The target is an aldo/keto reductase from the Terrabacteria group.

Target sequence: MIATKVGFAYDPADGLREDASPARLRAQVEENLRRLGRDHLDVVNLRIVRRPGRDRVAESFGALAALREAGLIRHLGLSNVRLDHLDEAQAIAPVVCVQNTYALDNRGDQDALLRECGARQVAYVP

Starting minibinder sequence: SNSLYIDVDDLGDEGIEVDVINFPKGSDKKLDEFARRLKKKLGDRVKYSVKYEPILGIPIYRFYVPLKYFKYFLSLAERIEKEN

The two are predicted to dock like this:
Amino acid sequence: MIATKVGFAYDPADGLREDASPARLRAQVEENLRRLGRDHLDVVNLRIVRRPGRDRVAESFGALAALREAGLIRHLGLSNVRLDHLDEAQAIAPVVCVQNTYALDNRGDQDALLRECGARQVAYVP
Amino acid sequence: SNSLYIDVDDLGDEGIEVDVINFPKGSDKKLDEFARRLKKKLGDRVKYSVKYEPILGIPIYRFYVPLKYFKYFLSLAERIEKEN
């Protein structure tokens, strides 16, 4: 099972940035398909670039859900997310996995997310 | 059931950085066999290291694979997944 991550870009001047508009997500998925030589992807994880302020996922995850309905993506997942992101995404389409780095400075939130993934049968991928 | 989860971290022009885990149980038997066969076939054309996820202790195999061998990399992973 092959997983790729979308929703971000690297800028040499500014580092990692959010790049998760519907048009950009489609372009990133199509690039993954080209580079991997495939007509569909197994798992695509929407990676959240956390910032001060709003970080809602509905528009971006909705765009990936449309690509799944079009047959370009088999399964949707999330990366670098909180539980409220998982709630929001699951209201739109099935989520098969969450891929977070388990960090010492966020153990309480990560433990709750891990527990909820287990309860919801969402795979927690380290 | 256990599966090889292939996490593509970087799609570079010359090669691909990939993390592979045996998900969900984290058994290293499939990972060891995969790495062994890959090195037997490709030798120094592929490089890998093993690290352990610090909380769960699950092994993570990080491969650096030239783009021209990536189809073989994927086909071997798929084949090993089916053998057990």

All structures and binding outcomes here are computer predictions, not measurements.

Problem: Binder loop residue L56 rests on target P126. Following L56F, how does predicted binding compare with that of the starting design?

Solution: It is comparable, so the starting design remains the running best. F56 only grazes target L114 and Y124, which suggests that the P126 contact it gives up matters little.

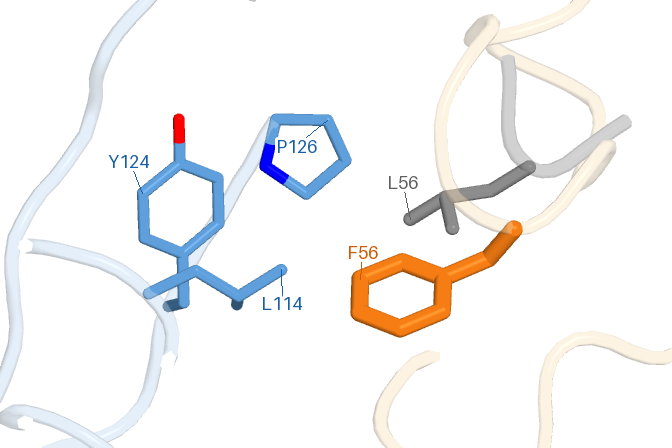
L56F near target L114, Y124 and P126, with the old side chain gray, the new one orange and target residues blue. Only one of the repeated predictions is pictured each time, with dashes for its possible hydrogen bonds; the discussion ignores those that don't recur across predictions.

Problem: Binder L56 rests on target P126, and L67, in the second helix, brushes target R35. Do L56N and L67V together enhance predicted binding?

Solution: Yes, greatly, and this design becomes the running best. N56 has no lasting contact, V67 still brushes R35, and binder I55 now packs against target L114. These small shifts do not explain the gain, and neither replacement can be credited alone.

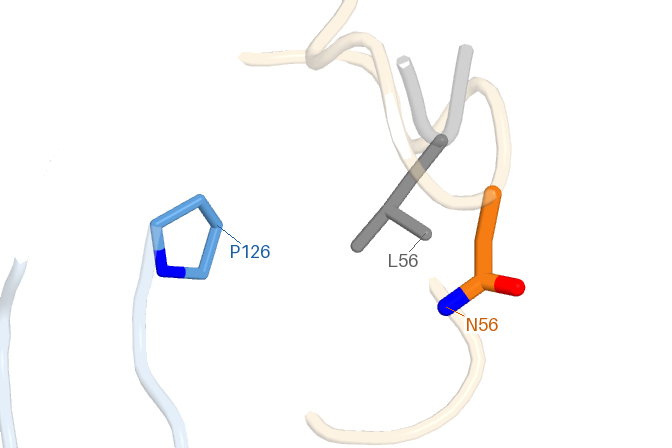
L56N beside target P126.

Problem: Binder I6, in the first strand, forms backbone hydrogen bonds with target M1 and A3 and packs against I2. Binder I16, in the second strand, has no stable contact. Would I6L with I16L be a step backward in predicted binding?

Solution: No, it is a step forward, and both enter the running best. L6 keeps the backbone bonds without the I2 packing. L16 and binder V8 now reach target L36, while binder D10 settles against target R35. Better cover of the hydrophobic L36 may outweigh losses such as binder D9's salt bridge to target K5.

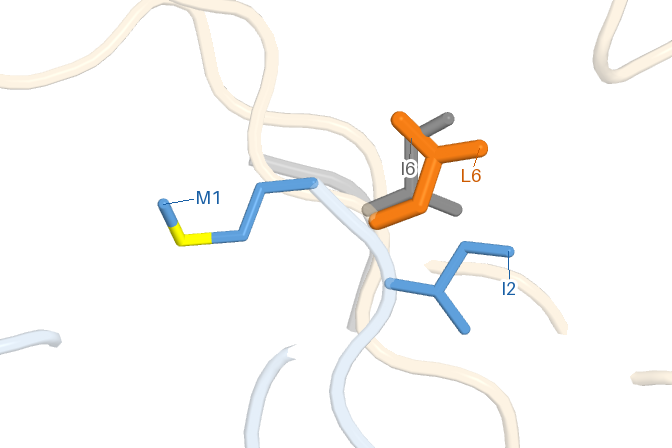
I6L beside target M1 and I2.

Problem: Binder D7 makes a salt bridge with target K5 and a hydrogen bond with Q99, while binder loop residue I55 skims target Y124. Does combining D7I and I55L leave predicted binding unchanged?

Solution: No, it falls sharply, and both are dropped. I7 merely packs against Q99, L55 meets target Y102, and binder Y5 loses its hydrogen bond to target N45. Removing a charged partner from K5 is a plausible cause, though the two effects are not separated.

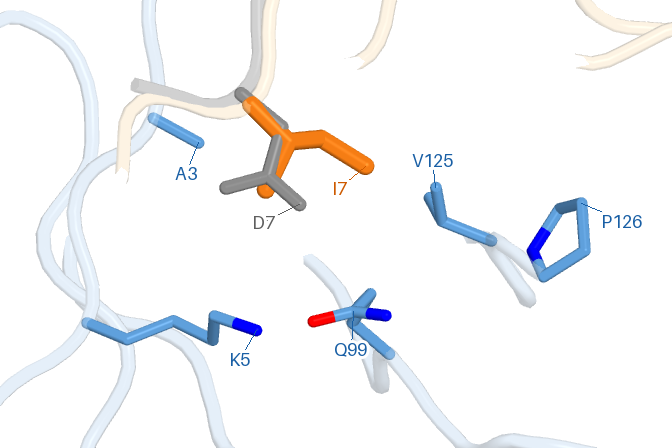
D7I among target A3, K5, Q99, V125 and P126.

Problem: Binder V67 lies against target R35. Does V67Y compromise predicted binding relative to the running best?

Solution: Yes, severely, so valine stays. Y67 packs against R35 and hydrogen-bonds to it, but binder G12 loses its backbone bond to R35, and binder F70 leaves target I2. The large ring may disturb an arrangement worth more than its new bond.

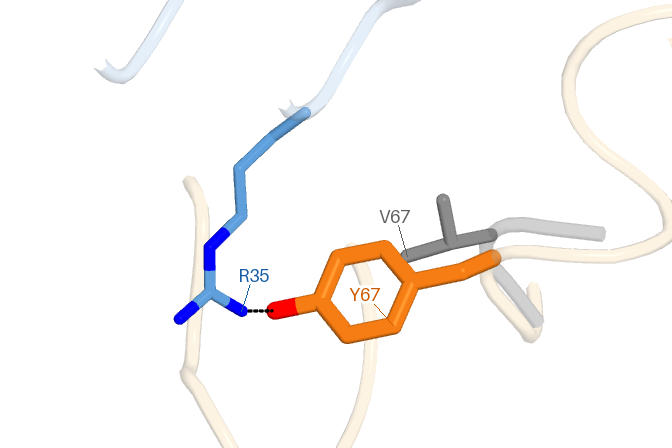
V67Y beside target R35.

Problem: Binder G57, in the fourth strand, has no persistent contact with the target. How should G57N rank against the running best in predicted binding?

Solution: It ranks about level and is not kept. N57 also makes no lasting contact, so the position probably has little bearing on the interface.

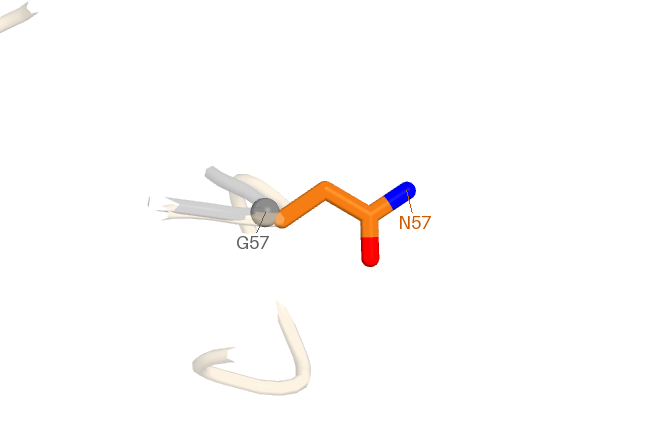
G57N, with no target residue near enough to show.

Problem: Binder Y5 packs against target M1, A3 and V125 and hydrogen-bonds to N45, while binder I55 skims target Y124. Following Y5L and I55W, how does predicted binding compare with the running best?

Solution: It is weaker, and neither is kept. L5 touches only M1, and W55 rests on target Y102. Binder I21 also loses target P126, and binder F23 loses target A123 and Y124. Leucine lacks tyrosine's reach and hydroxyl, a likely cost, although W55 may contribute.

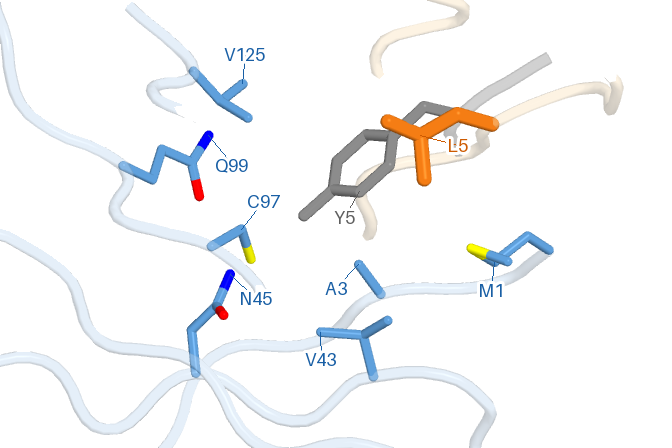
Y5L among target M1, A3, N45, V125 and their neighbours.

Problem: Binder L6 pairs its backbone with target M1 and A3, and binder D7 bonds to target K5 and Q99. Do L6H and D7T together enhance predicted binding?

Solution: No, they reduce it greatly and are discarded. The binder cannot be placed on the target with confidence, so no new contacts can be read. Changing two neighbours may unsettle the strand pairing, but that is conjecture.

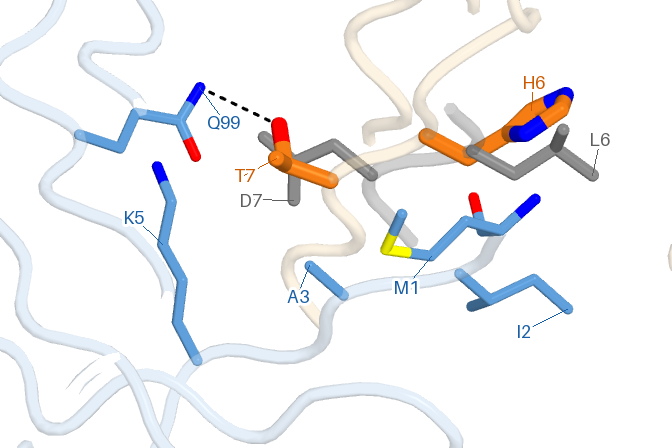
L6H and D7T near target M1, I2, A3, K5 and Q99.

Problem: Binder L74, in the second helix, packs against target I2. Would L74V be a step backward in predicted binding?

Solution: No, it is a step forward and joins the running best. V74 still packs against I2, so the contacts offer no clear explanation. The shorter side chain may simply fit more comfortably.

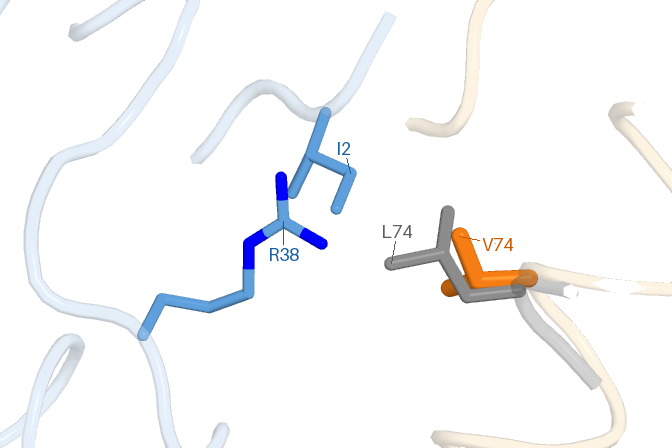
L74V near target I2 and R38.

Problem: Binder V8 pairs its backbone with target A3 and packs against L36. Does V8A leave predicted binding unchanged?

Solution: No, it goes down, and valine stays. A8 keeps the pairing and adds a backbone bond to target K5, but loses L36. Binder D10's packing and G12's backbone bond to target R35 also go. Valine's hydrophobic contact probably helps seat this end of the strand.

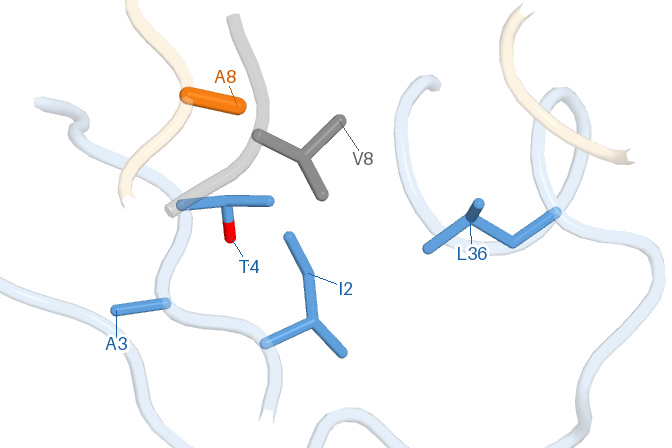
V8A among target I2, A3, T4 and L36.

Problem: Binder D7 holds target K5 by a salt bridge and Q99 by a hydrogen bond. Does D7E compromise predicted binding?

Solution: Yes, and it is set aside. E7 retains both interactions and even packs against K5, so the contacts do not account for the decline. Charge alone seems insufficient, and aspartate's shorter reach may suit the site better.

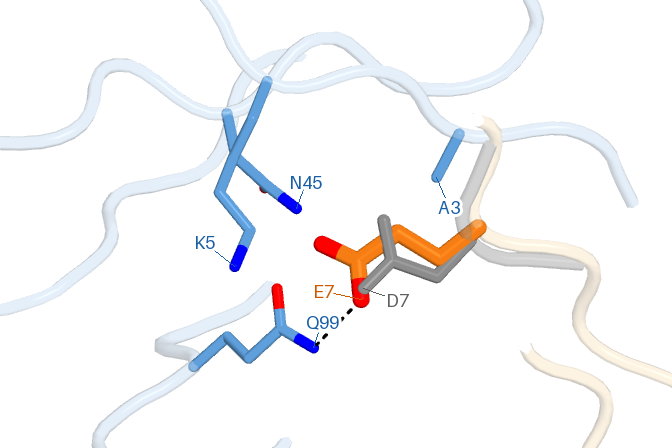
D7E among target A3, K5, N45 and Q99.

Problem: Binder D7 again starts bonded to target K5 and Q99. How should D7V rank against the running best in predicted binding?

Solution: It ranks below, so aspartate stays. V7 packs against Q99 but makes neither polar bond. Binder Y5 loses its bond to target N45, and binder V8 shifts from target L36 to T4. Taken with D7E, this suggests that both charge and length matter.

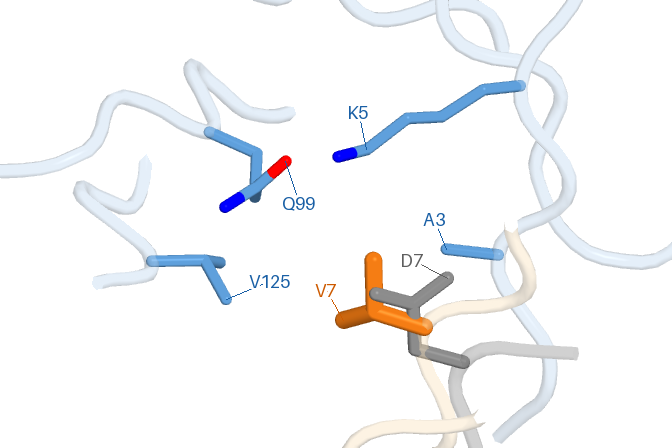
D7V among target A3, K5, Q99 and V125.

Problem: Binder V8 pairs with target A3 and touches L36, while binder I55 rests on target Y102. Following V8Y and I55V, how does predicted binding compare with the running best?

Solution: It is much weaker, and both are dropped. V55 keeps Y102, and Y8 packs against target A3, T4 and N32, hydrogen-bonding to the last two. However, binder positions 8 and 16 both leave L36, and binder G12 loses its bond to target R35. The ring probably displaces useful packing, though I55V may share the blame.

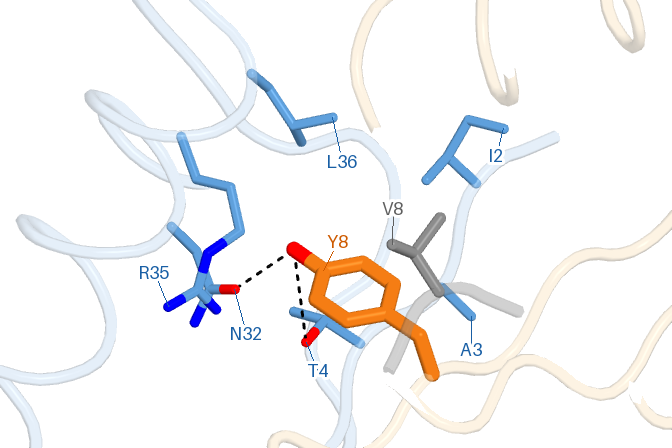
V8Y among target A3, T4, N32, R35 and L36.

Problem: Binder D10 packs against target R35 and forms a salt bridge with it, close to the like charge of target E31. Does D10E enhance predicted binding?

Solution: No, it reduces it greatly and is not kept. E10 has the same contacts, and binder D13 adds a backbone bond to R35, so the loss has no obvious source. A longer acid may sit less well between attraction to R35 and repulsion from E31.

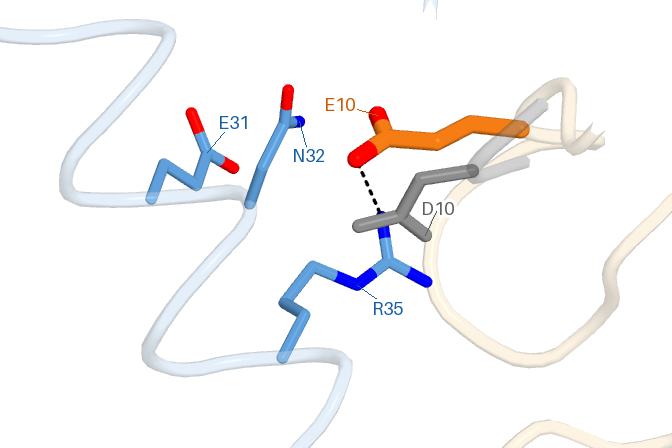
D10E near target E31, N32 and R35.

Problem: Binder L4 pairs its backbone with target M1, and binder F70, in the second helix, packs against target I2 and L36. Would L4A with F70Y be a step backward in predicted binding?

Solution: Yes, a large one, and neither is retained. A4 keeps the backbone bond, while Y70 trades I2 for target R35, and binder V8 loses L36. A hydroxyl may suit this hydrophobic patch poorly, or alanine may give the strand less support.

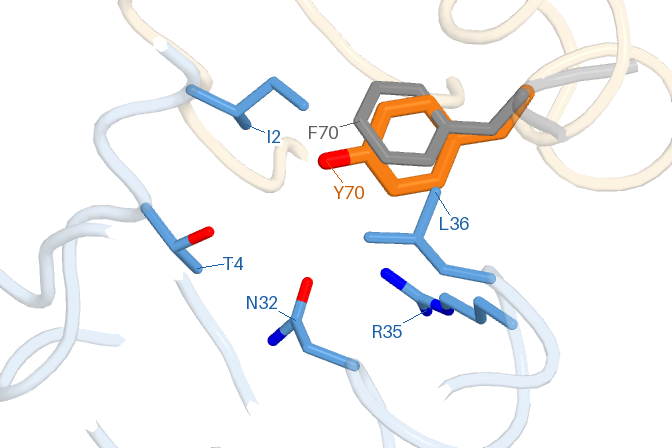
F70Y among target I2, R35, L36 and their neighbours, with the old binder laid onto the new pose.

Problem: Binder L6 pairs with target M1 and A3, and binder L16 covers target L36. Does combining L6A and L16M leave predicted binding unchanged?

Solution: No, it drops steeply, and both leucines stay. A6 preserves the backbone bonds, but M16 moves to target R35. Binder V8 loses L36 and binder F70 loses target I2. Either replacement could be loosening this hydrophobic cluster.

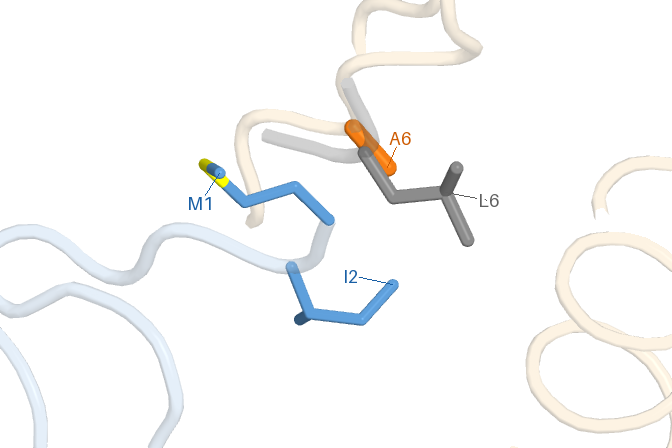
L6A beside target M1 and I2.

Problem: Binder L4 pairs with target M1, while binder V8 pairs with target A3 and touches L36. Do L4V and V8A together compromise predicted binding?

Solution: Yes, heavily, and they are discarded. Both backbone pairings survive, but A8 misses L36, and binder F23 loses target A123 and V125. V8A alone costs less, so L4V appears to add harm, perhaps by changing how the binder's sheet sits.

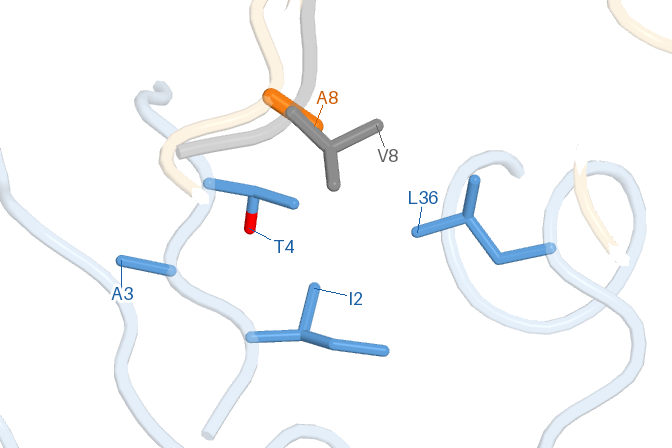
V8A among target I2, A3, T4 and L36.

Problem: Binder V8 offers its backbone to target A3 and its side chain to L36. How should V8T rank against the running best in predicted binding?

Solution: It ranks far below, so valine stays. T8 adds hydrogen bonds to the backbone of target A3 and K5 but leaves L36, and binder D10 and G12 lose contacts with target R35. Threonine closely matches valine in shape, so its polarity is the likely trouble.

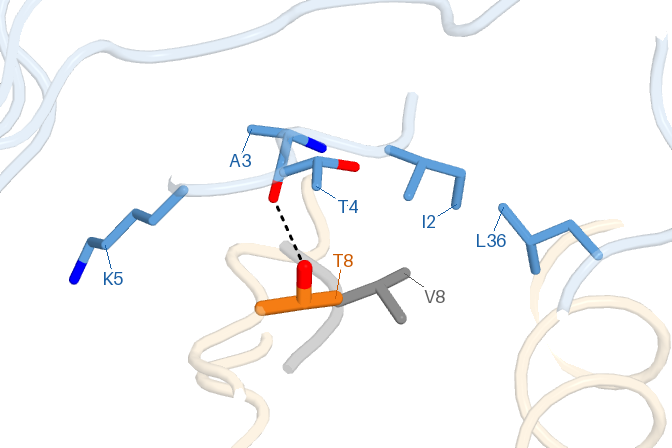
T8 replacing V8 among target I2, A3, T4, K5 and L36.

Problem: Binder G15, in the second strand, lightly touches target R35. Following G15L, how does predicted binding compare with the running best?

Solution: It is much weaker, and glycine stays. L15 finds no lasting contact. Binder E14 gains a salt bridge to R35, but binder G12 loses its backbone bond there. Glycine may allow a backbone shape that leucine cannot easily adopt.

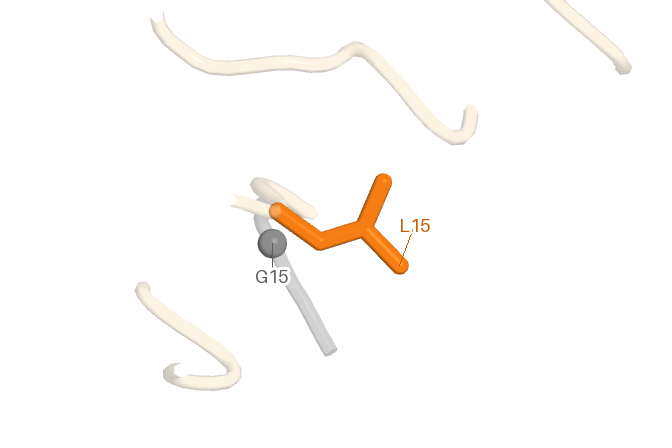
G15L, with no target residue near enough to show.

The best design overall carries I6L, I16L, L56N, L67V and L74V. It has a confidently modelled interface and is predicted to bind far better than the starting design.

Final sequence: SNSLYLDVDDLGDEGLEVDVINFPKGSDKKLDEFARRLKKKLGDRVKYSVKYEPINGIPIYRFYVPVKYFKYFVSLAERIEKEN

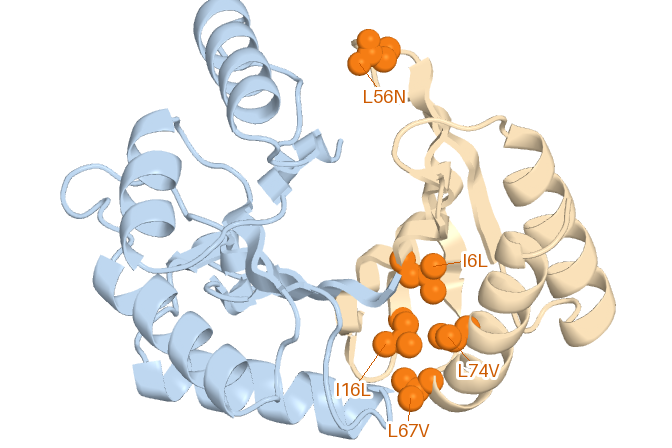
The final complex, with the target pale blue, the binder pale orange and the side chains that differ from the start as orange spheres.

The predictions favor a binder strand whose positions 4, 6 and 8 pair with the backbone of target M1 and A3, with leucine at 4 and 6. Along it, they favor tyrosine at 5 for target V125 and N45, and aspartate at 7 for target K5 and Q99. On one side, binder V8, L16, F70 and V74 cover target I2 and L36 with hydrophobic side chains. On the other, binder I21 and F23 lie along target A123 to P126, and I55 meets target Y102. Around target R35, the favored binder has a short acid at 10, a backbone bond from G12, glycine at 15 and a compact valine at 67. Binder positions 56 and 57 appear more forgiving.

The predictions discourage lengthening either aspartate, removing the charge at 7, shrinking valine 8 or making it polar, and putting large side chains at 15 or 67. Extra hydrogen bonds repeatedly fail to improve predicted binding when they displace the packing on target L36 or the backbone bond to R35.